Side-chain swaps in a minibinder for a DUF2267 protein

The target is a DUF2267 domain-containing protein from Phyllobacteriaceae.

Target sequence: MGHISHTSFADFTHAGQQAQQWVKELAKDLCWSEPSACRLLRSVLHTVRDWLSQAEMADLSAQLPVLIRGMYFEGWTPSEPAHERTKRDFVISVRNSFGYDEEIDFDVAINAVFKLLERHISHGEIVQLRNSMKKSLRKLWPVD

Starting binder sequence: SRFRLFSRRAYREFAESRRYFQAVLANPGSLSEEERAQAEAVLRAFNEVLERFERERRRRRRR

A model of the two together, with the target as the first chain:
């Protein structure tokens, strides 16, 4: 995440501050570096994007800060939703995207990203996202 | 079916986001190297999304 000086464009400064806040919150929750937290956020968002129908994916994107939305759409291709959409397949996809040899508990990491989303995205959208997921995957996203 | 109407709203939001970053990059002022690279990457992402929406709409306009 880049550092924006006080004298830069006001609109870009605001966008950068919003994105930096998300990354810093996630890094703090996991006790990770900001570059690693950013990489995890990217991996989880890409996997969520690909798990959702295109209508659901678009609705989620509308609630992301503009720089996070850009990250969310990196490499996006219109495609069929994931076939099984299970927790196991979700975790595998995140791990493959993030980097396999980190000895990371990806259940904990993914849960931290979902809690980040809960803090920033409307409750109604969170309910819709959870309802679009299979029961096993919802276990990574407890409502309380 | 919902995909055909994918979202005039989402398309509009993406187009507006693209215009925002085009303006930022056309008048960079005192953007740092990192800020410029990030803005360029985001603009590239929105360009890709809008191009893919347009291609998909053209392929699917018959139903």
């Amino acid at each position: 995440m880049g550092h924006i000086s006080h004298t830069s464009f006001a609109d870009f400064t605001h966008a950068g501050q919003q994105a930096q806040q998300w990354v810093k919150e996630l890094a703090k929750d996991l006790c990770w570096s900001e570059p690693s937290a950013c990489r995890l956020l990217r991996s989880v968002l890409h996997t969520v994007r690909d798990w959702l129908s295109q209508a659901e994916m678009a609705d989620l994107s509308a609630q992301l800060p503009v720089l996070i939305r850009g990250m969310y759409f990196e490499g996006w291709t219109p495609s069929e939703p994931a076939h099984e959409r299970t927790k196991r397949d979700f975790v595998i996809s995140v791990r493959n995207s993030f980097g396999y040899d980190e000895e990371i508990d990806f259940d904990v990491a993914i849960n931290a990203v979902f809690k980040l989303l809960e803090r920033h995205i409307s409750h109604g959208e969170i309910v819709q996202l959870r309802n679009s997921m299979k029961k096993s995957l919802r276990k990574l996203w407890p409502v309380d | 079916s919902r995909f055909r109407l994918f979202s005039r709203r989402a398309y509009r939001e993406f187009a507006e986001s693209r215009r925002y970053f085009q303006a930022v990059l056309a008048n960079p002022g005192s953007l740092s190297e990192e800020e410029r690279a990030q803005a360029e990457a985001v603009l590239r992402a929105f360009n890709e999304v809008l191009e893919r929406f347009e291609r998909e709409r053209r392929r699917r306009r018959r139903r």

None of these binders has been made or assayed, so every structure and outcome is a prediction.

The first mutant changes binder Phe3 to Ile and Phe14 to Asp, both in helix 1, and scores below the starting design, which serves as the reference until a mutant outscores it. Neither design has a reliably modelled position on the target, so contacts cannot explain the difference.

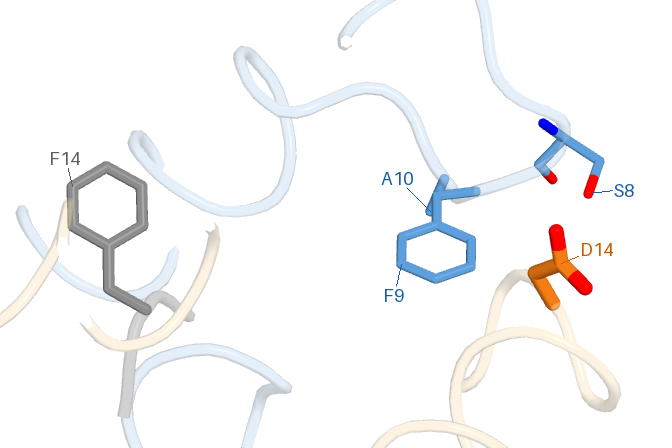
Phe14 to Asp near target Ser8, Phe9 and Ala10, with the old side chain in gray, the new one in orange and target residues in blue. Throughout, dashed lines are the polar contacts of just the one model drawn; the text goes by what most predictions agree on, which may be fewer bonds.

Swapping Ser30 to His in the binder's loop and Phe46 to Leu in helix 2 is computed to be unfavorable. The binding geometry remains uncertain, and the reference stays.

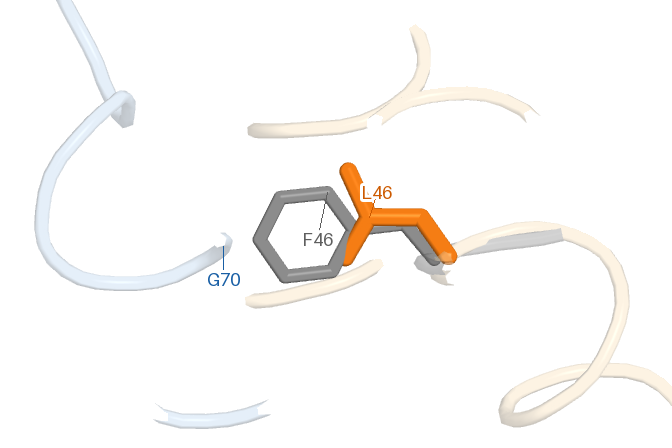
Phe46 to Leu beside target Gly70.

Glu13 to Asp in helix 1, with Leu31 to Ile in the loop, also scores below the reference. Both swaps preserve the side chain's general chemistry, and the model still cannot place the binder with confidence.

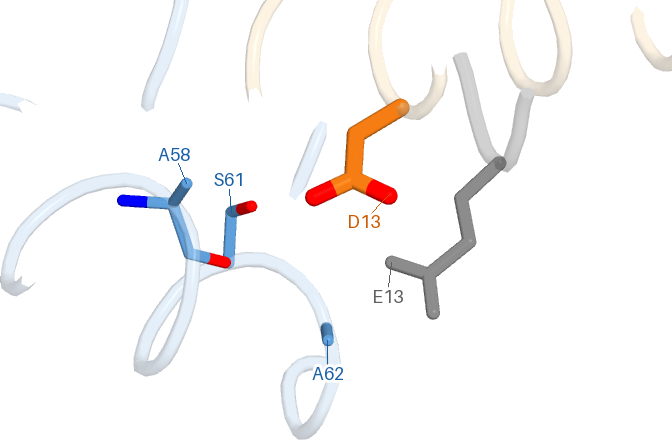
Glu13 to Asp with target Ala58, Ser61 and Ala62.

Ala10 to Leu in helix 1 and Arg52 to Asn in helix 2 together score above the reference and are carried forward. A defined interface now appears. Leu10 nestles among target Gln54, Met57, Ala58, Phe73 and Trp76, while Asn52 hydrogen-bonds to the backbone of target Trp76 and rests against Thr77. Leucine plausibly fills a largely hydrophobic site that alanine is too short to span, although either swap could be driving the gain.

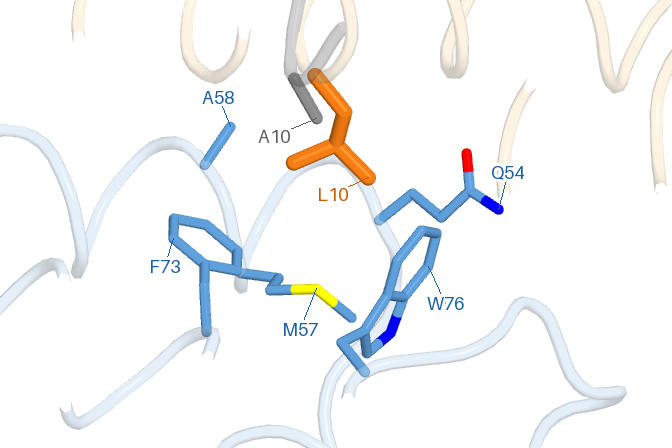
Ala10 to Leu among target Gln54, Met57, Ala58, Phe73 and Trp76.

The next mutant, Phe14 to Tyr in helix 1 with Asn27 to Val in the loop, scores far below the new reference. Phe14 lies against target Phe73 and Trp76, and Asn27 against target Phe9, but the mutant has no dependable placement. That aromatic patch may have neither room nor a partner for tyrosine's hydroxyl, though the loop swap could also be responsible.

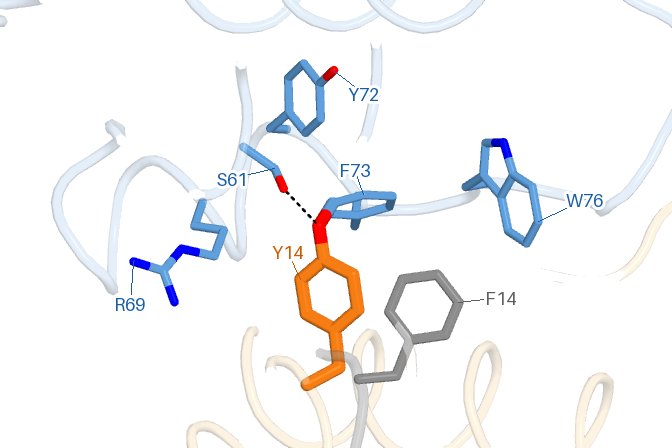
Phe14 to Tyr with target Arg69, Phe73 and Trp76.

In helix 2, Val49 to Lys with Phe53 to Ile is computed to be unfavorable. Val49 touches target Phe73 and Trp76, whereas lysine keeps only Trp76. Phe53 grazes target Pro78, and isoleucine finds no lasting partner. Binder Glu56 also leaves Pro78. Glu13 gains contact with target Ala58 and Ala62, and Ser17 a hydrogen bond to target Arg69, apparently without making up for the poorer fit of helix 2.

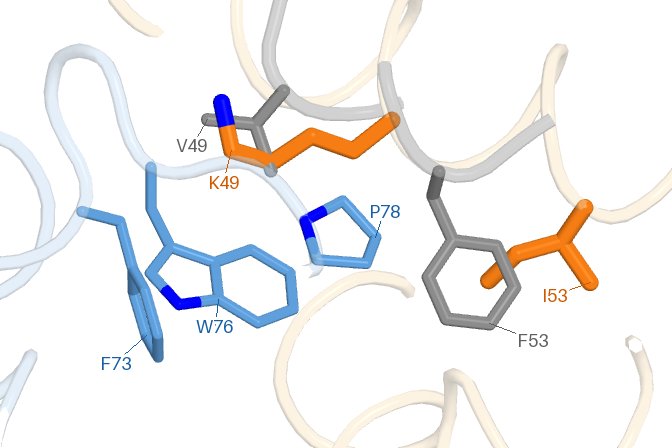
Val49 to Lys and Phe53 to Ile with target Phe73, Trp76 and Pro78.

Changing Glu35 to Gln and Gln38 to Met, both in helix 2, is computed to be strongly unfavorable. The original residues rest on target Phe12 and Leu67, respectively, and the mutant can no longer be placed reliably. The contacts do not explain so large a drop, since methionine would seem a reasonable neighbor for leucine.

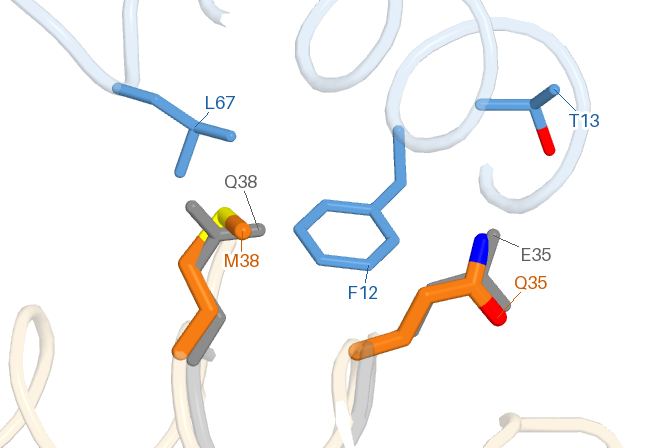
Glu35 to Gln and Gln38 to Met with target Phe12, Thr13 and Leu67.

Phe21 to Ile in helix 1, paired with Glu35 to Gly in helix 2, scores far below the reference. Phe21 spans target Phe12, Val66 and Leu67, Glu35 also meets Phe12, and without them the binding geometry becomes uncertain. Isoleucine may be too short to bridge this hydrophobic patch, while glycine removes a side chain and tends to destabilize a helix.

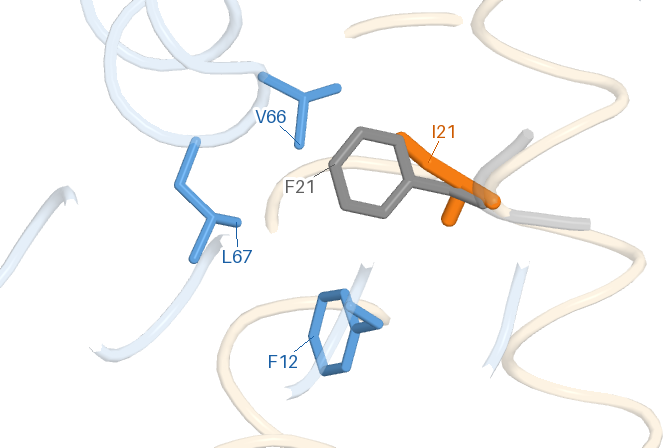
Phe21 to Ile with target Phe12, Val66 and Leu67.

Three swaps in helix 1, Ser7 to Asp, Glu16 to Ala and Tyr20 to Lys, are together computed to be strongly unfavorable. In the reference, Ser7 makes a backbone hydrogen bond with target Gln54, and Glu16 only brushes target Met1. Tyr20 contacts target Ser8, Phe12 and Val66 and hydrogen-bonds to the Phe12 backbone. The mutant has no trustworthy placement, and losing the well-connected tyrosine is a likely contributor.

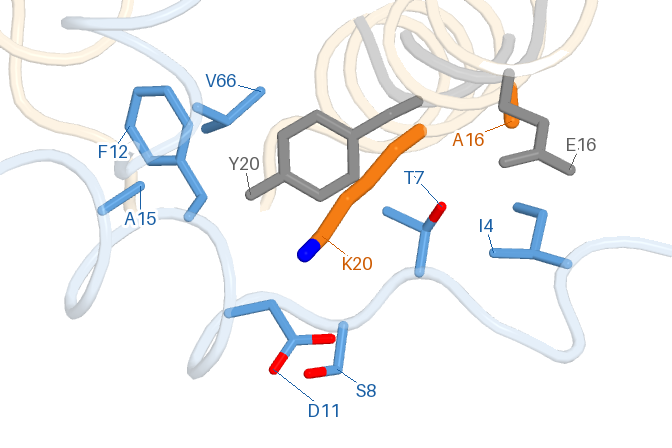
Tyr20 to Lys and Glu16 to Ala with target Ser8, Asp11, Phe12 and Val66.

With Asn27 to His in the loop and Val49 to Ala in helix 2, the mutant scores far above the reference and replaces it. Both positions lose contact: His27 lets go of target Phe9, and Ala49 leaves target Phe73 and only skims Trp76. Binder Tyr20 also stops packing against target Phe12. However, Ser17 gains a hydrogen bond to target Arg69, and Arg60 a salt bridge with target Glu80. A smaller residue at 49 may let the helices seat better, though its effect cannot be separated from that of His27.

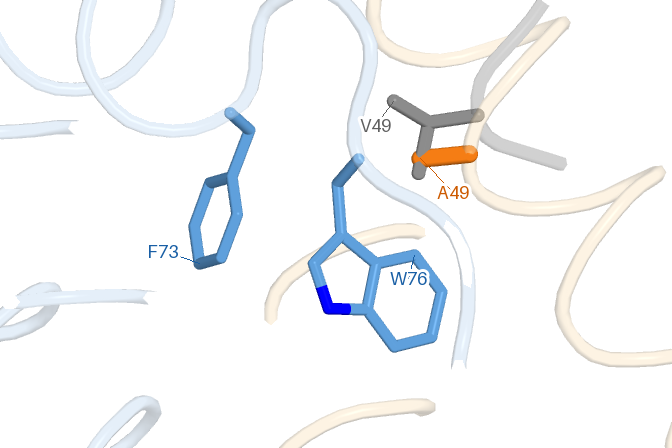
Val49 to Ala beside target Phe73 and Trp76.

Tyr20 to Glu in helix 1 and Ser30 to Leu in the loop give a mutant that scores far below this reference. Position 30 touches target Phe9 either way. Glu20 forms a salt bridge with target Arg69 but gives up tyrosine's contact with target Val66 and its hydrogen bond to the Phe12 backbone. As with lysine, a charged chain seems a poor substitute for a ring that both packs and hydrogen-bonds.

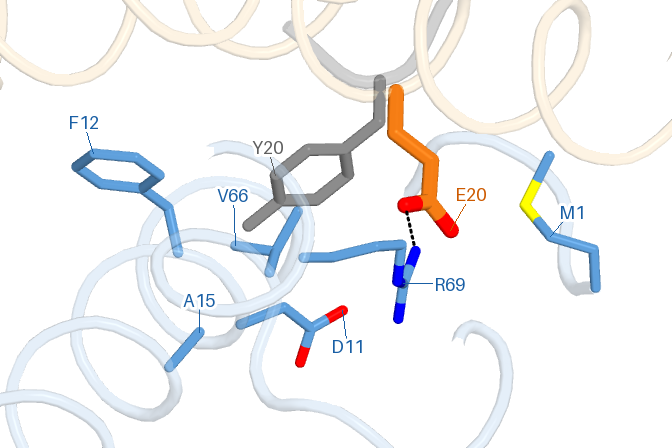
Tyr20 to Glu with target Phe12, Val66 and Arg69.

Combining Phe3 to His, Leu5 to Ile and Leu10 to Asn in helix 1 is computed to be strongly unfavorable. Position 3 stays free of stable contacts, and position 5 trades a backbone hydrogen bond with target Gln54 for packing against it. Asn10 hydrogen-bonds to target Asp59 but keeps only Ala58 of leucine's partners. The binder shifts, gaining some contacts but losing Phe14's hold on target Trp76 and the salt bridges from Arg9 and Arg60 to target Asp59 and Glu80. This suggests that position 10 is a hydrophobic anchor.

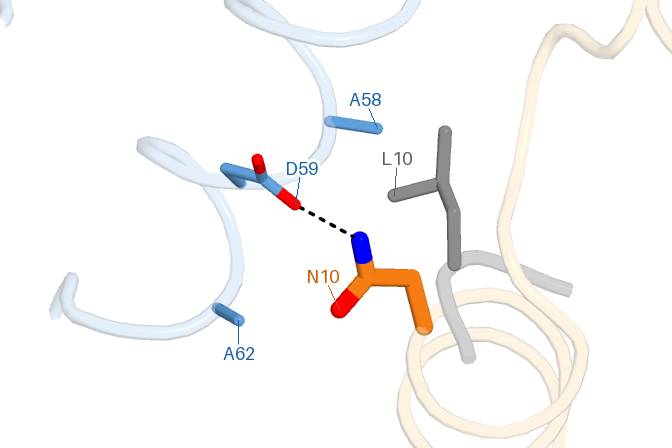
Leu10 to Asn with target Ala58, Asp59 and Ala62.

Glu13 to Ile and Ala23 to Glu in helix 1, with Val42 to Ala in helix 2, are computed to be favorable, and all three enter the reference. Ile13 keeps glutamate's contact with target Ala58 but loses Ala62 and a salt bridge with Arg69. Position 23 has no persistent partner before or after. Val42 sits against target Gly70, whereas Ala42 just reaches target Leu67. The contacts do not account for the gain, but that salt bridge appears dispensable.

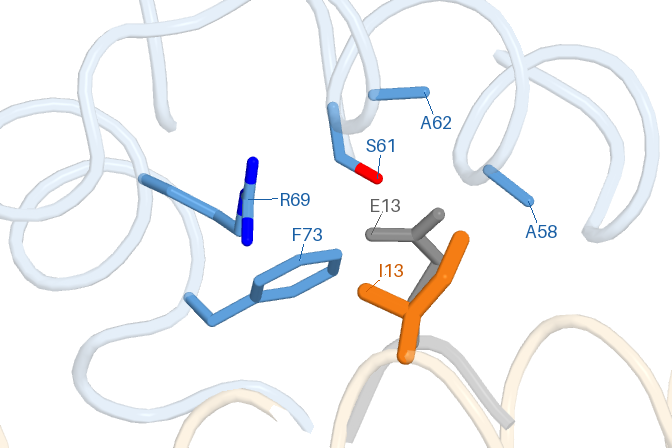
Glu13 to Ile with target Ala58, Ala62 and Arg69.

Phe3 to Tyr in helix 1 with Ala45 to Gly in helix 2 scores about level with the reference, which is retained. Neither ring at position 3 engages the target consistently. Glycine drops alanine's contact with target Glu74, which therefore seems to matter little.

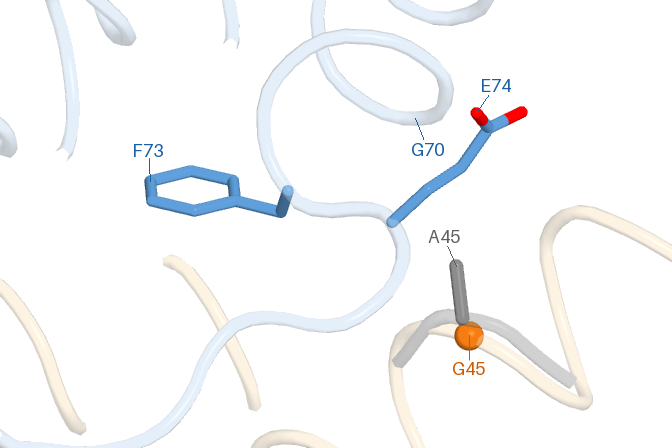
Ala45 to Gly with target Gly70, Phe73 and Glu74.

When Phe3 to Tyr is instead joined by Phe53 to His and Arg60 to Glu in helix 2, the mutant scores below the reference. Tyr3 remains unengaged, His53 lies on target Trp76 as phenylalanine does, and binder Arg9 picks up target Ala58. Glu60, however, loses the salt bridge with target Glu80. Placing like charges near each other is a plausible cause, and the more polar ring at 53 may add to it.

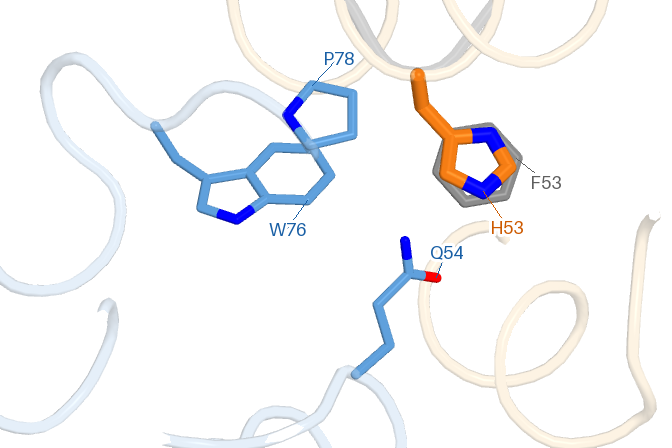
Phe53 to His with target Gln54, Trp76 and Pro78.

Phe6 to Val and Val24 to Met in helix 1 are computed to be unfavorable. Position 6 still only grazes target Gln54, and position 24 still meets target Phe12. Binder Phe21, Glu35 and Ala39 all lose Phe12, however, despite new contacts from Arg9 and Tyr20 elsewhere. The longer methionine may crowd its neighbors away from that ring.

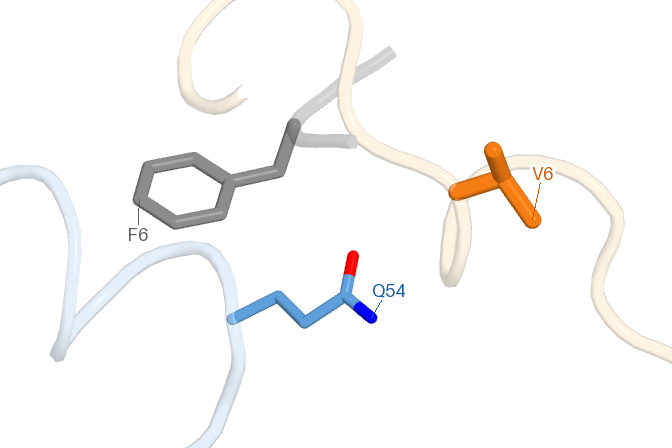
Phe6 to Val beside target Gln54.

A mutant with Phe6 to Val in helix 1, Leu31 to Phe in the loop and Ala49 to Ile in helix 2 scores below the reference. Val6 moves from the edge of target Gln54 onto Trp76 and Pro78, Phe31 keeps leucine's contact with target Phe12, and Ile49 meets Trp76 more fully than alanine. Yet the binder shifts, separating Ser17 and Phe46 from target Arg69, and Ser30 from target Phe9. Added bulk at 31 or 49 may be pushing it out of place.

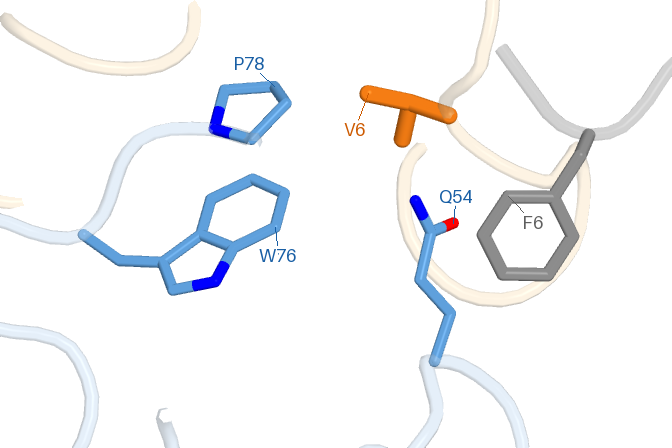
Phe6 to Val with target Gln54, Trp76 and Pro78.

Glu35 to Gln with Glu56 to Ala, both in helix 2, is computed to be roughly neutral and is not adopted. The positions keep their respective contacts with target Phe12 and Pro78, and a few others appear, including binder Leu31 on target Phe9. Neither negative charge seems essential. This casts suspicion on Gln38 to Met for the earlier drop involving Gln35, although the reference has since changed.

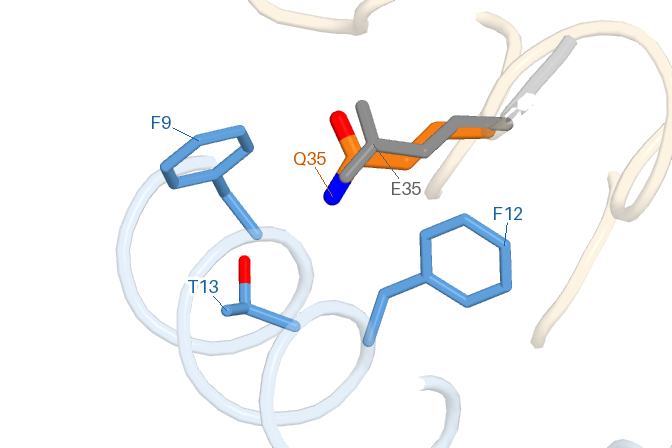
Glu35 to Gln with target Phe9, Phe12 and Thr13.

The best design carries Ala10 to Leu, Glu13 to Ile, Ala23 to Glu, Asn27 to His, Val42 to Ala, Val49 to Ala and Arg52 to Asn. It scores far above the start and has a confidently predicted interface.

Final binder sequence: SRFRLFSRRLYRIFAESRRYFQEVLAHPGSLSEEERAQAEAALRAFNEALENFERERRRRRRR

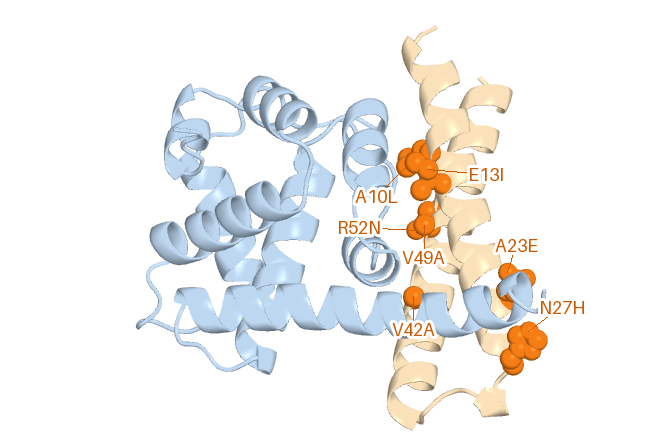
The final complex, with the target in pale blue, the binder in pale orange and side chains that differ from the start as orange spheres.

The predictions favor a binder that covers two hydrophobic patches, though every swap was tried alongside others, so individual preferences are inferred. Around target Phe73 and Trp76, they favor leucine at binder position 10, phenylalanine at 14, 46 and 53, and a small residue at 49. Around target Phe12, Val66 and Leu67, they favor the rings of binder Tyr20 and Phe21, with Val24, Leu31, Glu35 and Ala39 surrounding Phe12 and Gln38 against Leu67.

Polar links complete the modelled interface: binder Arg9 to target Asp59, Ser17 to Arg69, Tyr20 to Asp11, Asn52 to the Trp76 backbone, and Arg60 to Glu80. The predictions argue against a polar residue at 10, a charge at 20, an acid at 60 and extra bulk at 24, 31 or 49. A new contact or salt bridge is not expected to help if it displaces the packing on either patch.